Reading the interface of a minibinder against an IclR family regulator

The starting design is a helical minibinder of 90 residues, set against largely loop-covered surface on an IclR family transcriptional regulator from Burkholderiaceae.

Target sequence: MNPDTPDTTGTPSDDDTYLVPALERGLRVLELFNAREPVLTPNAIAQRLGLPRTTALRLVQTLHTLGYLERANRDRDYRLGARVMKLGFDYLSSLALTDIGTPVIERLRDETGFASHLVVRDGRDVVFVAKAWTHDSVMSAIKVNIGTRIPAHASVHGHVLLGDLDRAELEALFPEPMLPTYTPHTPRTAAEVHARAQKYAAEGYALSESSFEPGISVISAPVRDGSGLIVAAVTLTVARPFLEKSMLDQGLVGKVLKAAGELSERLNYRAPDPAATRD

Starting binder: SYFAEIFRRLGLSEEEQEAFMAVMKEAQTEPNQEIRKRIYRGEATEEEIEELADALAEAGAEEGLSGLSEEELRELFLKVFREIYEQGRQ

Computed backbone of the complex, before any changes:
């Protein structure tokens, strides 16, 4: 039996009718690789995807031939190939968000003296798509490069990015009864994630003081486009366990809000009239 | 980083630094975070510092988060929190 044969039912009956199984499997092979598991064997890939060993080997060999996988230090070991970076770079280069957003977060970094990032949501993940680092952030243990992914449910960045989702949408995104916990402050259920996201959406920004990493405070604000939906977040990372009163009095939160608002405006967002909002 | 400077000033070993960060990351609660904020600002009482150090040392030892004993963790947390308190008082 050829695993690449399309479904032969003859009439489309659901969203999967036009799915090409070999293509899906090939992409799922690539998605197994990450910073925690940068190297895998074809046997491990087969086991993780529930595929026959010969099918996994053919997928791996195809991806290797095309440059999406390369051999690691051992002949049976593979890692992501450099061609994957080209796809990521071309995607980022095509985004108006990063072209417009990079100067904005660079000014935020210059005005505050702290590292700034631009992040987007991809499903359950936060993806860092632009950065403006300081000398101190380069020398610190907290280096977040473009393309880094972190869990949305377990980060203040993610809670801001989830601010447009209603309860049903969040439950669909996080269907498991218990979410992975990274600190005592990690929301454990979709309901808790929703409550956290709604709190920050109502406030217009999020502030986290050491809740996800000791000694690190984060201020994040949503970026909206012409649809009115949240499409990104501007984030300031402060290497302090708590923000000093002087930082708050000097308007550090206000500077983050201004940066996010400027980027939103350039993406054609038109904020509701303040006089017409709630009492 | 903030903690790295504290650790350097106190002359902590690599094992002590790793133990502190592991316990701080894994064994904190909302009440502990409020006490930590007061310590950072130089506003905590000595009793609060001791209570926090006791709580973190117990949690760290029970969860096996380091190679240090509960007593060693307690002394470590007291040393670090007192230094943070003194910085915050300035």
């Amino acid at each position: 039996m050829n695993p690449d044969t399309p479904d032969t039912t003859g009439t489309p009956s659901d969203d999967d009718t036009y799915l090409v199984p070999a293509l899906e499997r090939g992409l799922r092979v690539l998605e197994l690789f990450n910073a925690r598991e940068p190297v895998l064997t074809p046997n491990a890939i087969a086991q993780r995807l529930g595929l026959p060993r010969t099918t996994a080997l053919r997928l791996v060999q195809t991806l290797h031939t095309l440059g999406y996988l390369e051999r690691a230090n051992r002949d049976r070991d593979y890692r992501l190939g450099a061609r994957v970076m080209k796809l990521g770079f071309d995607y980022l280069s095509s985004l108006a968000l990063t072209d417009i957003g990079t100067p904005v977060i660079e000014r935020l970094r210059d005005e505050t003296g702290f590292a700034s990032h631009l992040v987007v949501r991809d499903g359950r993940d936060v993806v860092f798509v632009a950065k403006a680092w300081t000398h101190d952030s380069v020398m610190s243990a907290i280096k977040v490069n473009i393309g880094t992914r972190i869990p949305a449910h377990a980060s203040v960045h993610g809670h801001v990015l989830l601010g447009d989702l209603d309860r049903a949408e969040l439950e669909a995104l996080f269907p498991e009864p218990m979410l992975p916990t990274y600190t005592p402050h990690t929301p454990r259920t979709a309901a808790e994630v929703h409550a956290r996201a709604q709190k920050y959406a109502a406030e217009g920004y999020a502030l986290s003081e050491s809740s996800f990493e000791p000694g690190i405070s984060v201020i994040s604000a949503p970026v909206r486009d012409g649809s009115g939906l949240i499409v990104a977040a501007v984030t300031l990372t402060v290497a302090r366990p708590f923000l000093e009163k002087s930082m708050l009095d000097q308007g550090l939160v206000g500077k983050v809000l201004k940066a996010a608002g400027e980027l939103s405006e350039r993406l054609n967002y038109r904020a509701p009239d303040p006089a017409a909002t709630r009492d | 980083s903030y903690f790295a400077e504290i650790f350097r000033r106190l002359g902590l070993s690599e094992e002590e630094q790793e133990a502190f960060m592991a316990v701080m990351k894994e064994a904190q609660t909302e009440p502990n975070q409020e006490i930590r904020k007061r310590i950072y600002r130089g506003e905590a009482t000595e009793e609060e510092i001791e209570e926090l150090a006791d709580a973190l040392a117990e949690a760290g030892a029970e969860e096996g988060l380091s190679g240090l004993s509960e007593e060693e963790l307690r002394e470590l947390f007291l040393k670090v929190f007192r230094e943070i308190y003194e910085q915050g008082r300035q």

Below, residues numbered under 100 belong to the binder and those above 100 to the target. Binder helix 1 lays Y2 against P241 and F3 against P214 and G215. Helix 2 surrounds P214 with M21, M24 and K25, and K25 also forms a salt bridge with E213. In the following loop, Q28 rests on P184. On helix 3, E30 hydrogen-bonds to H185, while Q33, R36, K37 and Y40 line F242. Q33 also hydrogen-bonds to the E209 backbone, K37 pairs with the E209 charge, and Y40 touches P241 and hydrogen-bonds to E244.

All structures and outcomes here are computed, and none has been measured in an experiment. Each round mutates the parent, meaning the best design so far, and is judged against it.

1. Problem: Is R36K/K37Q a predicted upgrade? Solution: No, a downgrade, and the parent stays. Both helix 3 residues lie against F242 in the parent, and K37 pairs with E209. Neutral glutamine cannot form that salt bridge, which may be the cost, but the variant has no reliable placement to inspect.

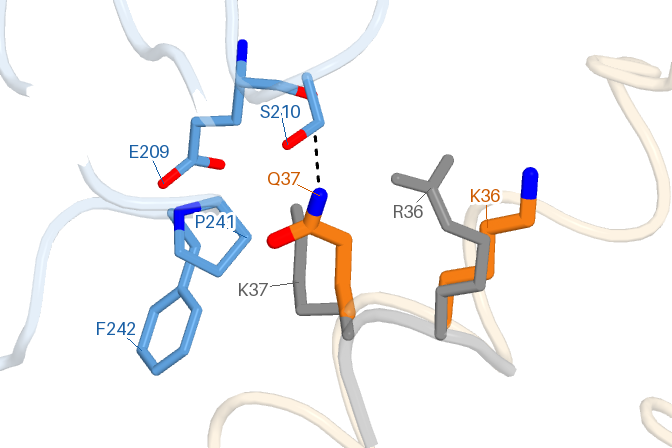
R36K/K37Q near target E209, S210, P241 and F242, with old side chains gray, new ones orange and target residues blue. Each close-up shows one of several predicted models, with close polar atoms joined by dashes; some don't hold up in repeat predictions, and the text doesn't count them.

2. Problem: Is the K25H/E26K variant expected to bind the target worse? Solution: No, better, and it becomes the parent. On helix 2, H25 stays against P214 but gives up the E213 salt bridge. K26 skims Y182 and P184, as the glutamate did, and now T181 too. Q33 gains a hydrogen bond to the S210 backbone but leaves F242, and Q28 leaves P184. This mixed exchange does not clearly explain the gain.

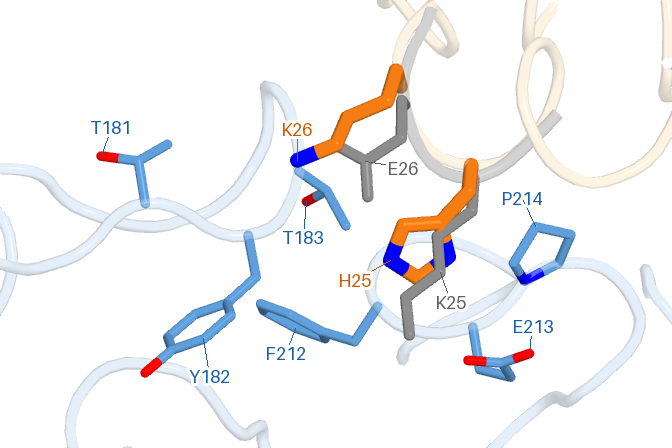
K25H/E26K beside target T181, Y182, E213 and P214.

3. Problem: If we make H25Q/Q28L, do we lose predicted affinity? Solution: Yes, affinity falls, and no dependable pose emerges. In the parent, H25 leans on P214, while loop residue Q28 bonds to H185 through its own backbone and also hydrogen-bonds to the S210 backbone. Leucine has no polar side-chain group, so it may suit this spot poorly, though H25Q could equally contribute.

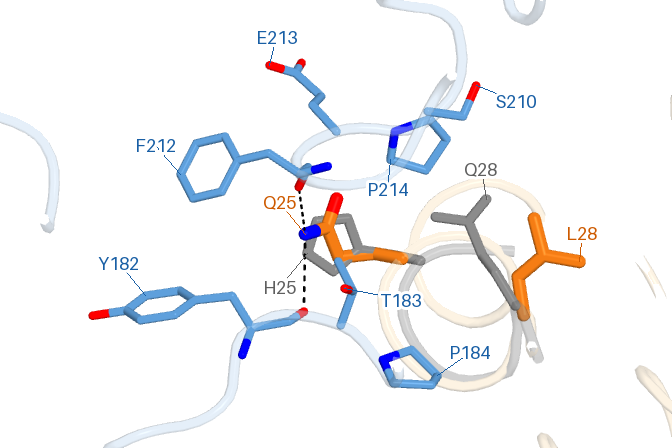
H25Q/Q28L with target P184, S210, E213 and P214.

4. Problem: Is it true that M21K/A27S would leave predicted binding unaffected? Solution: No, binding would drop sharply, and the binder's position becomes uncertain. These helix 2 residues only graze the target in the parent, M21 at P214 and A27 at P184, so lost contacts explain little. Making both more polar might instead disturb the binder's own packing.

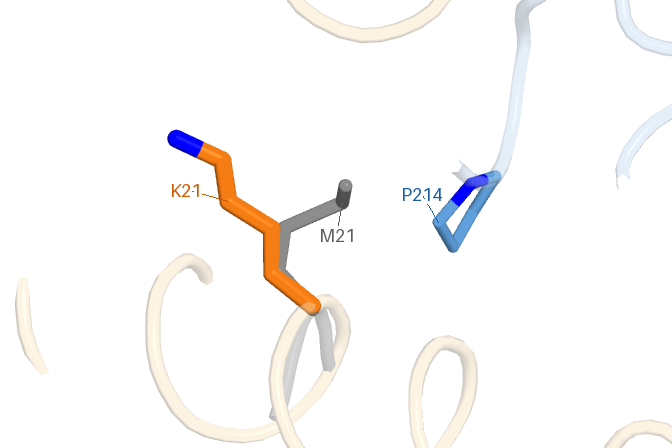
M21K near target P214, with the variant laid onto the earlier design's pose.

5. Problem: How does F3V/Q28H affect the modelled recognition of the target? Solution: Recognition suffers badly, with no trustworthy pose. The F3 ring covers P214 and G215, a nonpolar patch that the much smaller valine would probably leave exposed. Histidine may also fail to reproduce the bond from Q28 to S210. The two effects cannot be separated.

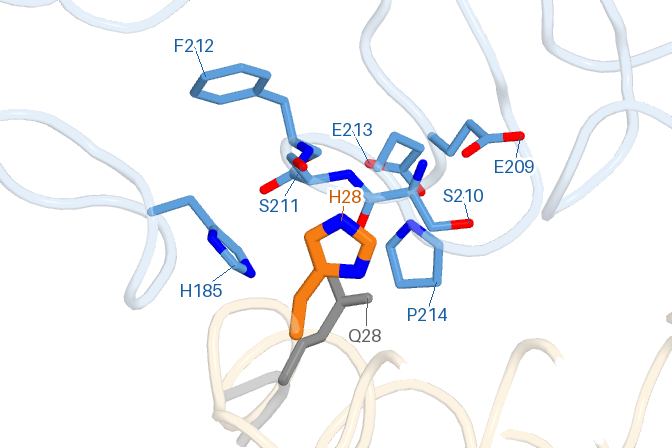
Q28H among target H185, S210 and their neighbours, with the variant laid onto the earlier design's pose.

6. Problem: Is Q28E/E30F an upgrade in the prediction? Solution: No, a large downgrade, and the complex is not placed reliably. E30, on helix 3, only brushes H185 in this parent, and phenylalanine adds greasy bulk there. Q28E replaces an amide that can donate a hydrogen bond to the S210 backbone with a carboxylate that cannot. Either could be responsible.

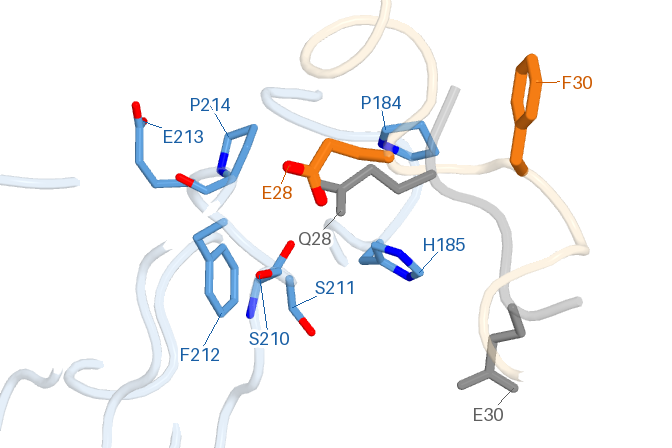
Q28E/E30F near target P184, H185, S210 and E213.

7. Problem: Is the K37S/Y40R variant predicted to bind worse? Solution: Yes, far worse, without a settled pose. Serine is too short and lacks the charge to replace K37 at E209. Arginine could in principle pair with E244, but it removes the tyrosine ring that lies across P241 and F242. Much of the grip of helix 3 is probably lost.

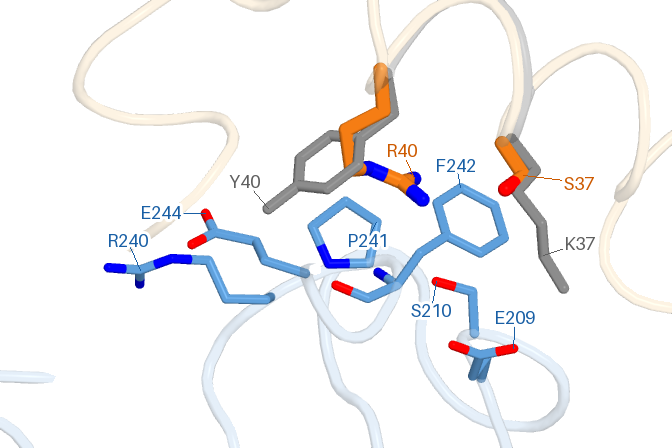
K37S/Y40R by target E209, P241, F242 and E244, with the variant laid onto the earlier design's pose.

8. Problem: If we make H25R/R36W, do we lose modelled affinity? Solution: No, we gain a great deal, and this is the new parent. R25 restores the E213 salt bridge while staying against P214. Where R36 met only F242, the broad tryptophan ring spans S210, P214, P241 and F242. Q33 returns to F242 and releases the S210 backbone. Charge pairing and wider packing both plausibly help, in unknown shares.

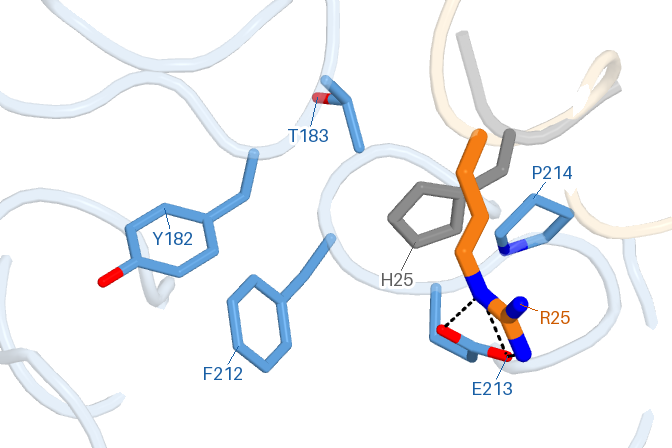
H25R beside target Y182, E213 and P214.

9. Problem: Would R25V/K37L leave computed binding unaffected? Solution: No, binding would drop steeply. V25 still touches P214 and L37 still touches F242, but the salt bridges to E213 and E209 disappear. Q33 trades H185 and F242 for the S210 backbone, and Q28 settles against S211. Nonpolar contact alone seems a poor substitute for side chains that also answer the target's negative charges.

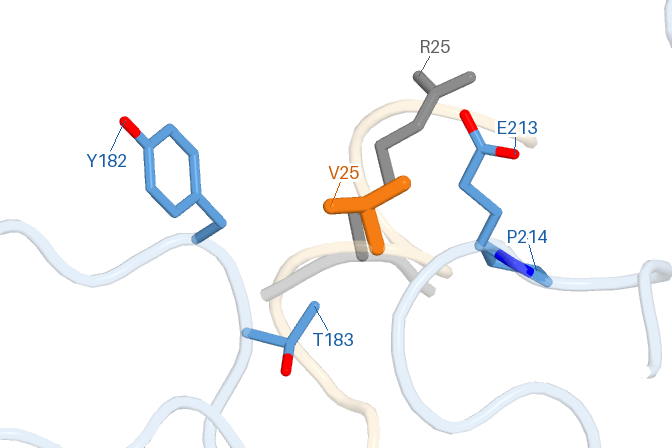
R25V near target Y182, E213 and P214.

10. Problem: What does M24E/A27Y do to predicted recognition? Solution: Recognition suffers greatly. E24 remains against P214, and Y27, for all its size, reaches P184 as faintly as alanine did. Meanwhile W36 loses S210 and P214. A carboxylate is probably a poor neighbour for the proline ring compared with methionine, although the tyrosine may share the blame.

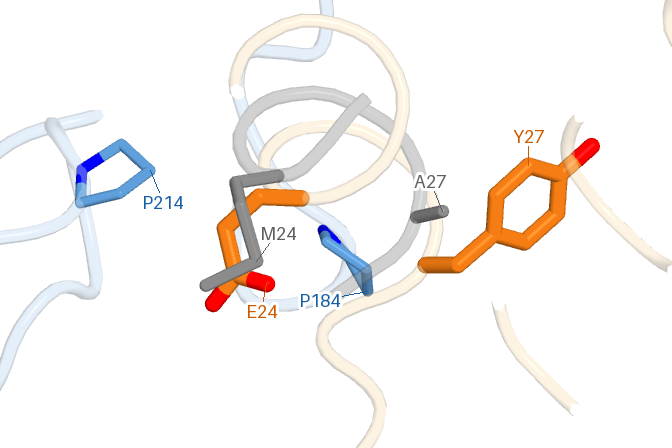
M24E/A27Y with target P184 and P214.

11. Problem: Is T29W/Q33N an expected upgrade? Solution: No, a severe downgrade, and the binder shifts. Loop residue 29 moves from P184 to S210 and P214, which W36 loses. The shorter N33 holds none of Q33's links to H185, E209 and F242, and the backbone bond from Q28 to H185 breaks. S1 gains G215 and I216, and Y2 bonds backbone to backbone with G215, without making up the loss. The two tryptophans may be competing for one site.

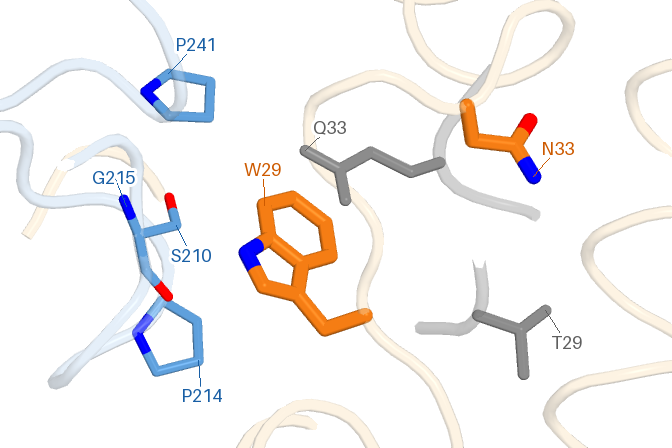
T29W/Q33N near target S210, P214, G215 and P241, with the old binder laid onto the new pose.

12. Problem: Is the A27L/Y40Q variant going to bind worse in the model? Solution: Yes, much worse, and its placement is unreliable. A27 has little contact with P184 to lose, whereas Y40 covers P241 and F242 and hydrogen-bonds to E244. Glutamine can form hydrogen bonds but offers no ring. As in round 7, the missing tyrosine is a likely cause, though never tested alone.

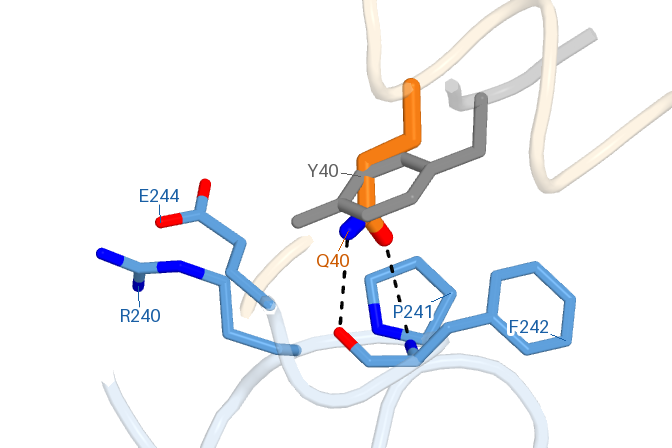
Y40Q beside target R240, P241, F242 and E244.

13. Problem: If we make Q33K/K37V, do we lose predicted affinity? Solution: Yes, affinity falls. K33 keeps the bond to the E209 backbone and adds one to S211, but it leaves F242 and now touches H185 without bonding. V37 retains F242 and loses the E209 salt bridge. A lysine one helical turn away apparently does not replace K37.

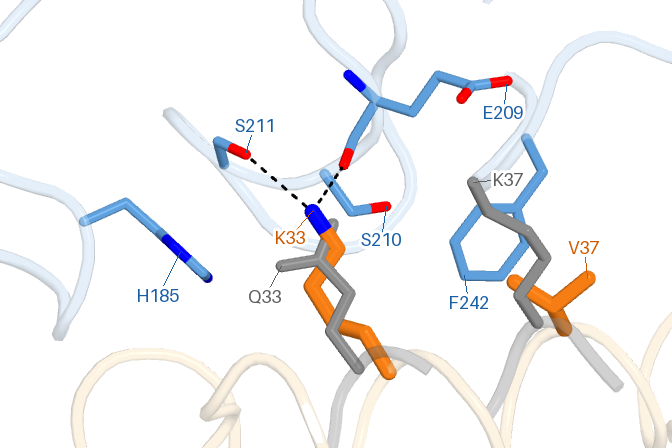
Q33K/K37V among target H185, E209, S211 and F242.

14. Problem: Is it true that Y2F/K26V would leave modelled binding unaffected? Solution: No, binding would drop heavily, and no pose is well supported. Y2 rests on P241, and phenylalanine removes only its hydroxyl. K26 merely skims T181, Y182 and P184. These contacts do not account for so large a loss, though valine's weak preference for helices could matter.

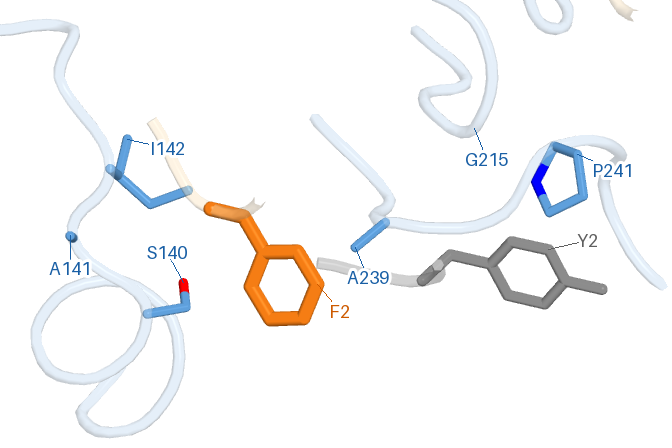
Y2F near target S140, G215, A239 and P241, with the variant laid onto the earlier design's pose.

15. Problem: How does R25A/Q28E change the expected recognition of the target? Solution: Recognition suffers greatly. A25 touches P214 but cannot pair with E213. E28 keeps the backbone bond to H185 and adds another hydrogen bond to it, yet Q33 loses H185 and W36 loses S210 and P214. Removing a positive charge and adding a negative one probably suits this acidic stretch of the target poorly.

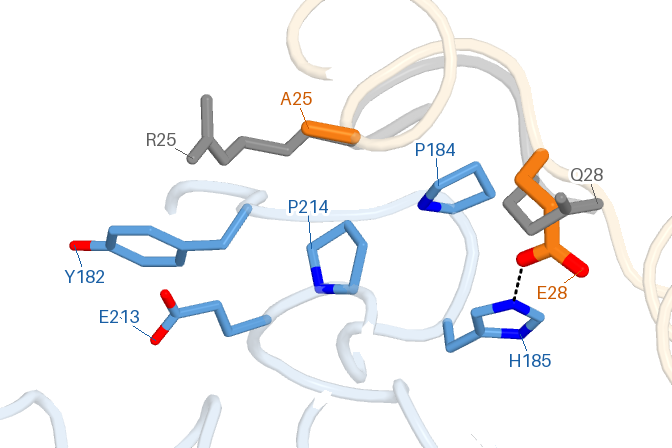
R25A/Q28E with target P184, H185, E213 and P214.

16. Problem: Is M21R/T29V a predicted upgrade? Solution: No, a large downgrade. M21 lies against P214 in this parent, while R21 finds no lasting partner. V29 sits on P184 as threonine did, but Q33 loses its H185 bond and its F242 contact. Together with round 4, this hints that position 21 is better left nonpolar, though the lost threonine hydroxyl could also matter.

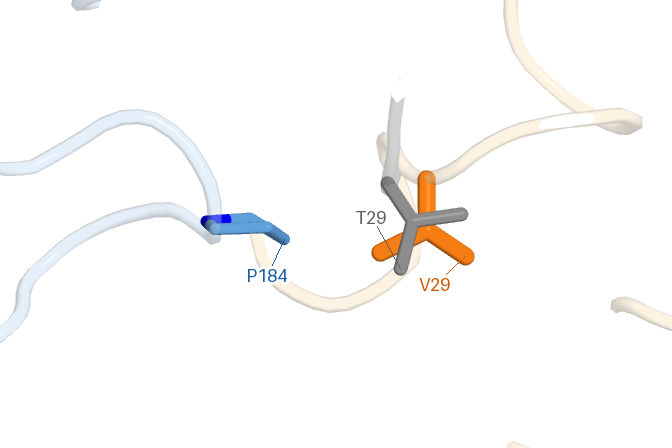
T29V beside target P184.

17. Problem: Is the Q28N/E34Q variant expected to bind worse? Solution: No, better, and it is carried forward. N28 keeps the backbone bond to H185, residue 34 on helix 3 has no lasting target contact in either form, and Q33 loses its H185 bond. The contacts do not explain the gain. Asparagine may suit the loop's shape, or shedding a negative charge may help near E209 and E213.

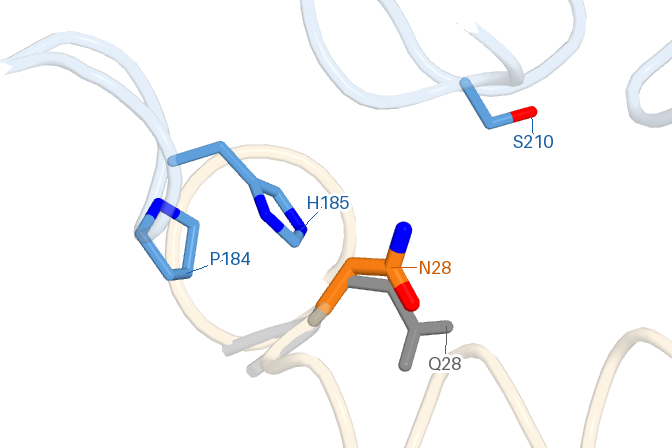
Q28N near target P184, H185 and S210.

The round 17 design is the best overall. It carries K25R/E26K/Q28N/E34Q/R36W relative to the start and is predicted to bind far better, with a confidently modelled interface.

Final binder: SYFAEIFRRLGLSEEEQEAFMAVMRKANTEPNQQIWKRIYRGEATEEEIEELADALAEAGAEEGLSGLSEEELRELFLKVFREIYEQGRQ

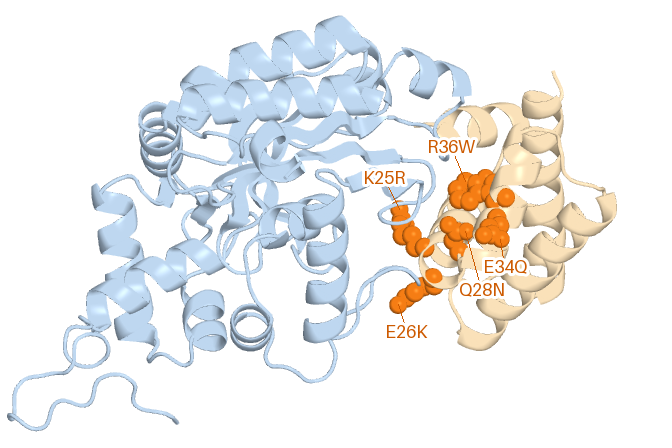
The whole final complex, with the target pale blue, the binder pale orange and side chains that differ from the start as orange spheres.

What does this target want from a binder? Since every round changes two residues, the lessons for single positions are inferences. The predictions favor nonpolar and aromatic cover over target P214, G215, P241 and F242. Binder Y2, F3 and M24 supply part of it, W36 reaches across from P214 to F242, and Y40 combines a ring with a hydrogen bond to E244.

Around that patch, they favor long, positive side chains: K37 for target E209 and R25 for E213. Every variant replacing K37 fares worse, while round 2 shows that a design can improve without the E213 bridge. They also favor a neutral amide at 28, whose backbone bonds to H185, threonine at 29 against P184, and glutamine at 33 to reach the E209 backbone and F242.

The predictions argue against charged residues at 21 and 24, glutamate at 28, a bulky ring at 29, small aliphatic replacements for R25 or K37, and removing the rings at 3 and 40. Even lightly touching positions such as 26 and 27 deserve caution, because variants that change them can lose heavily for reasons the contacts do not reveal.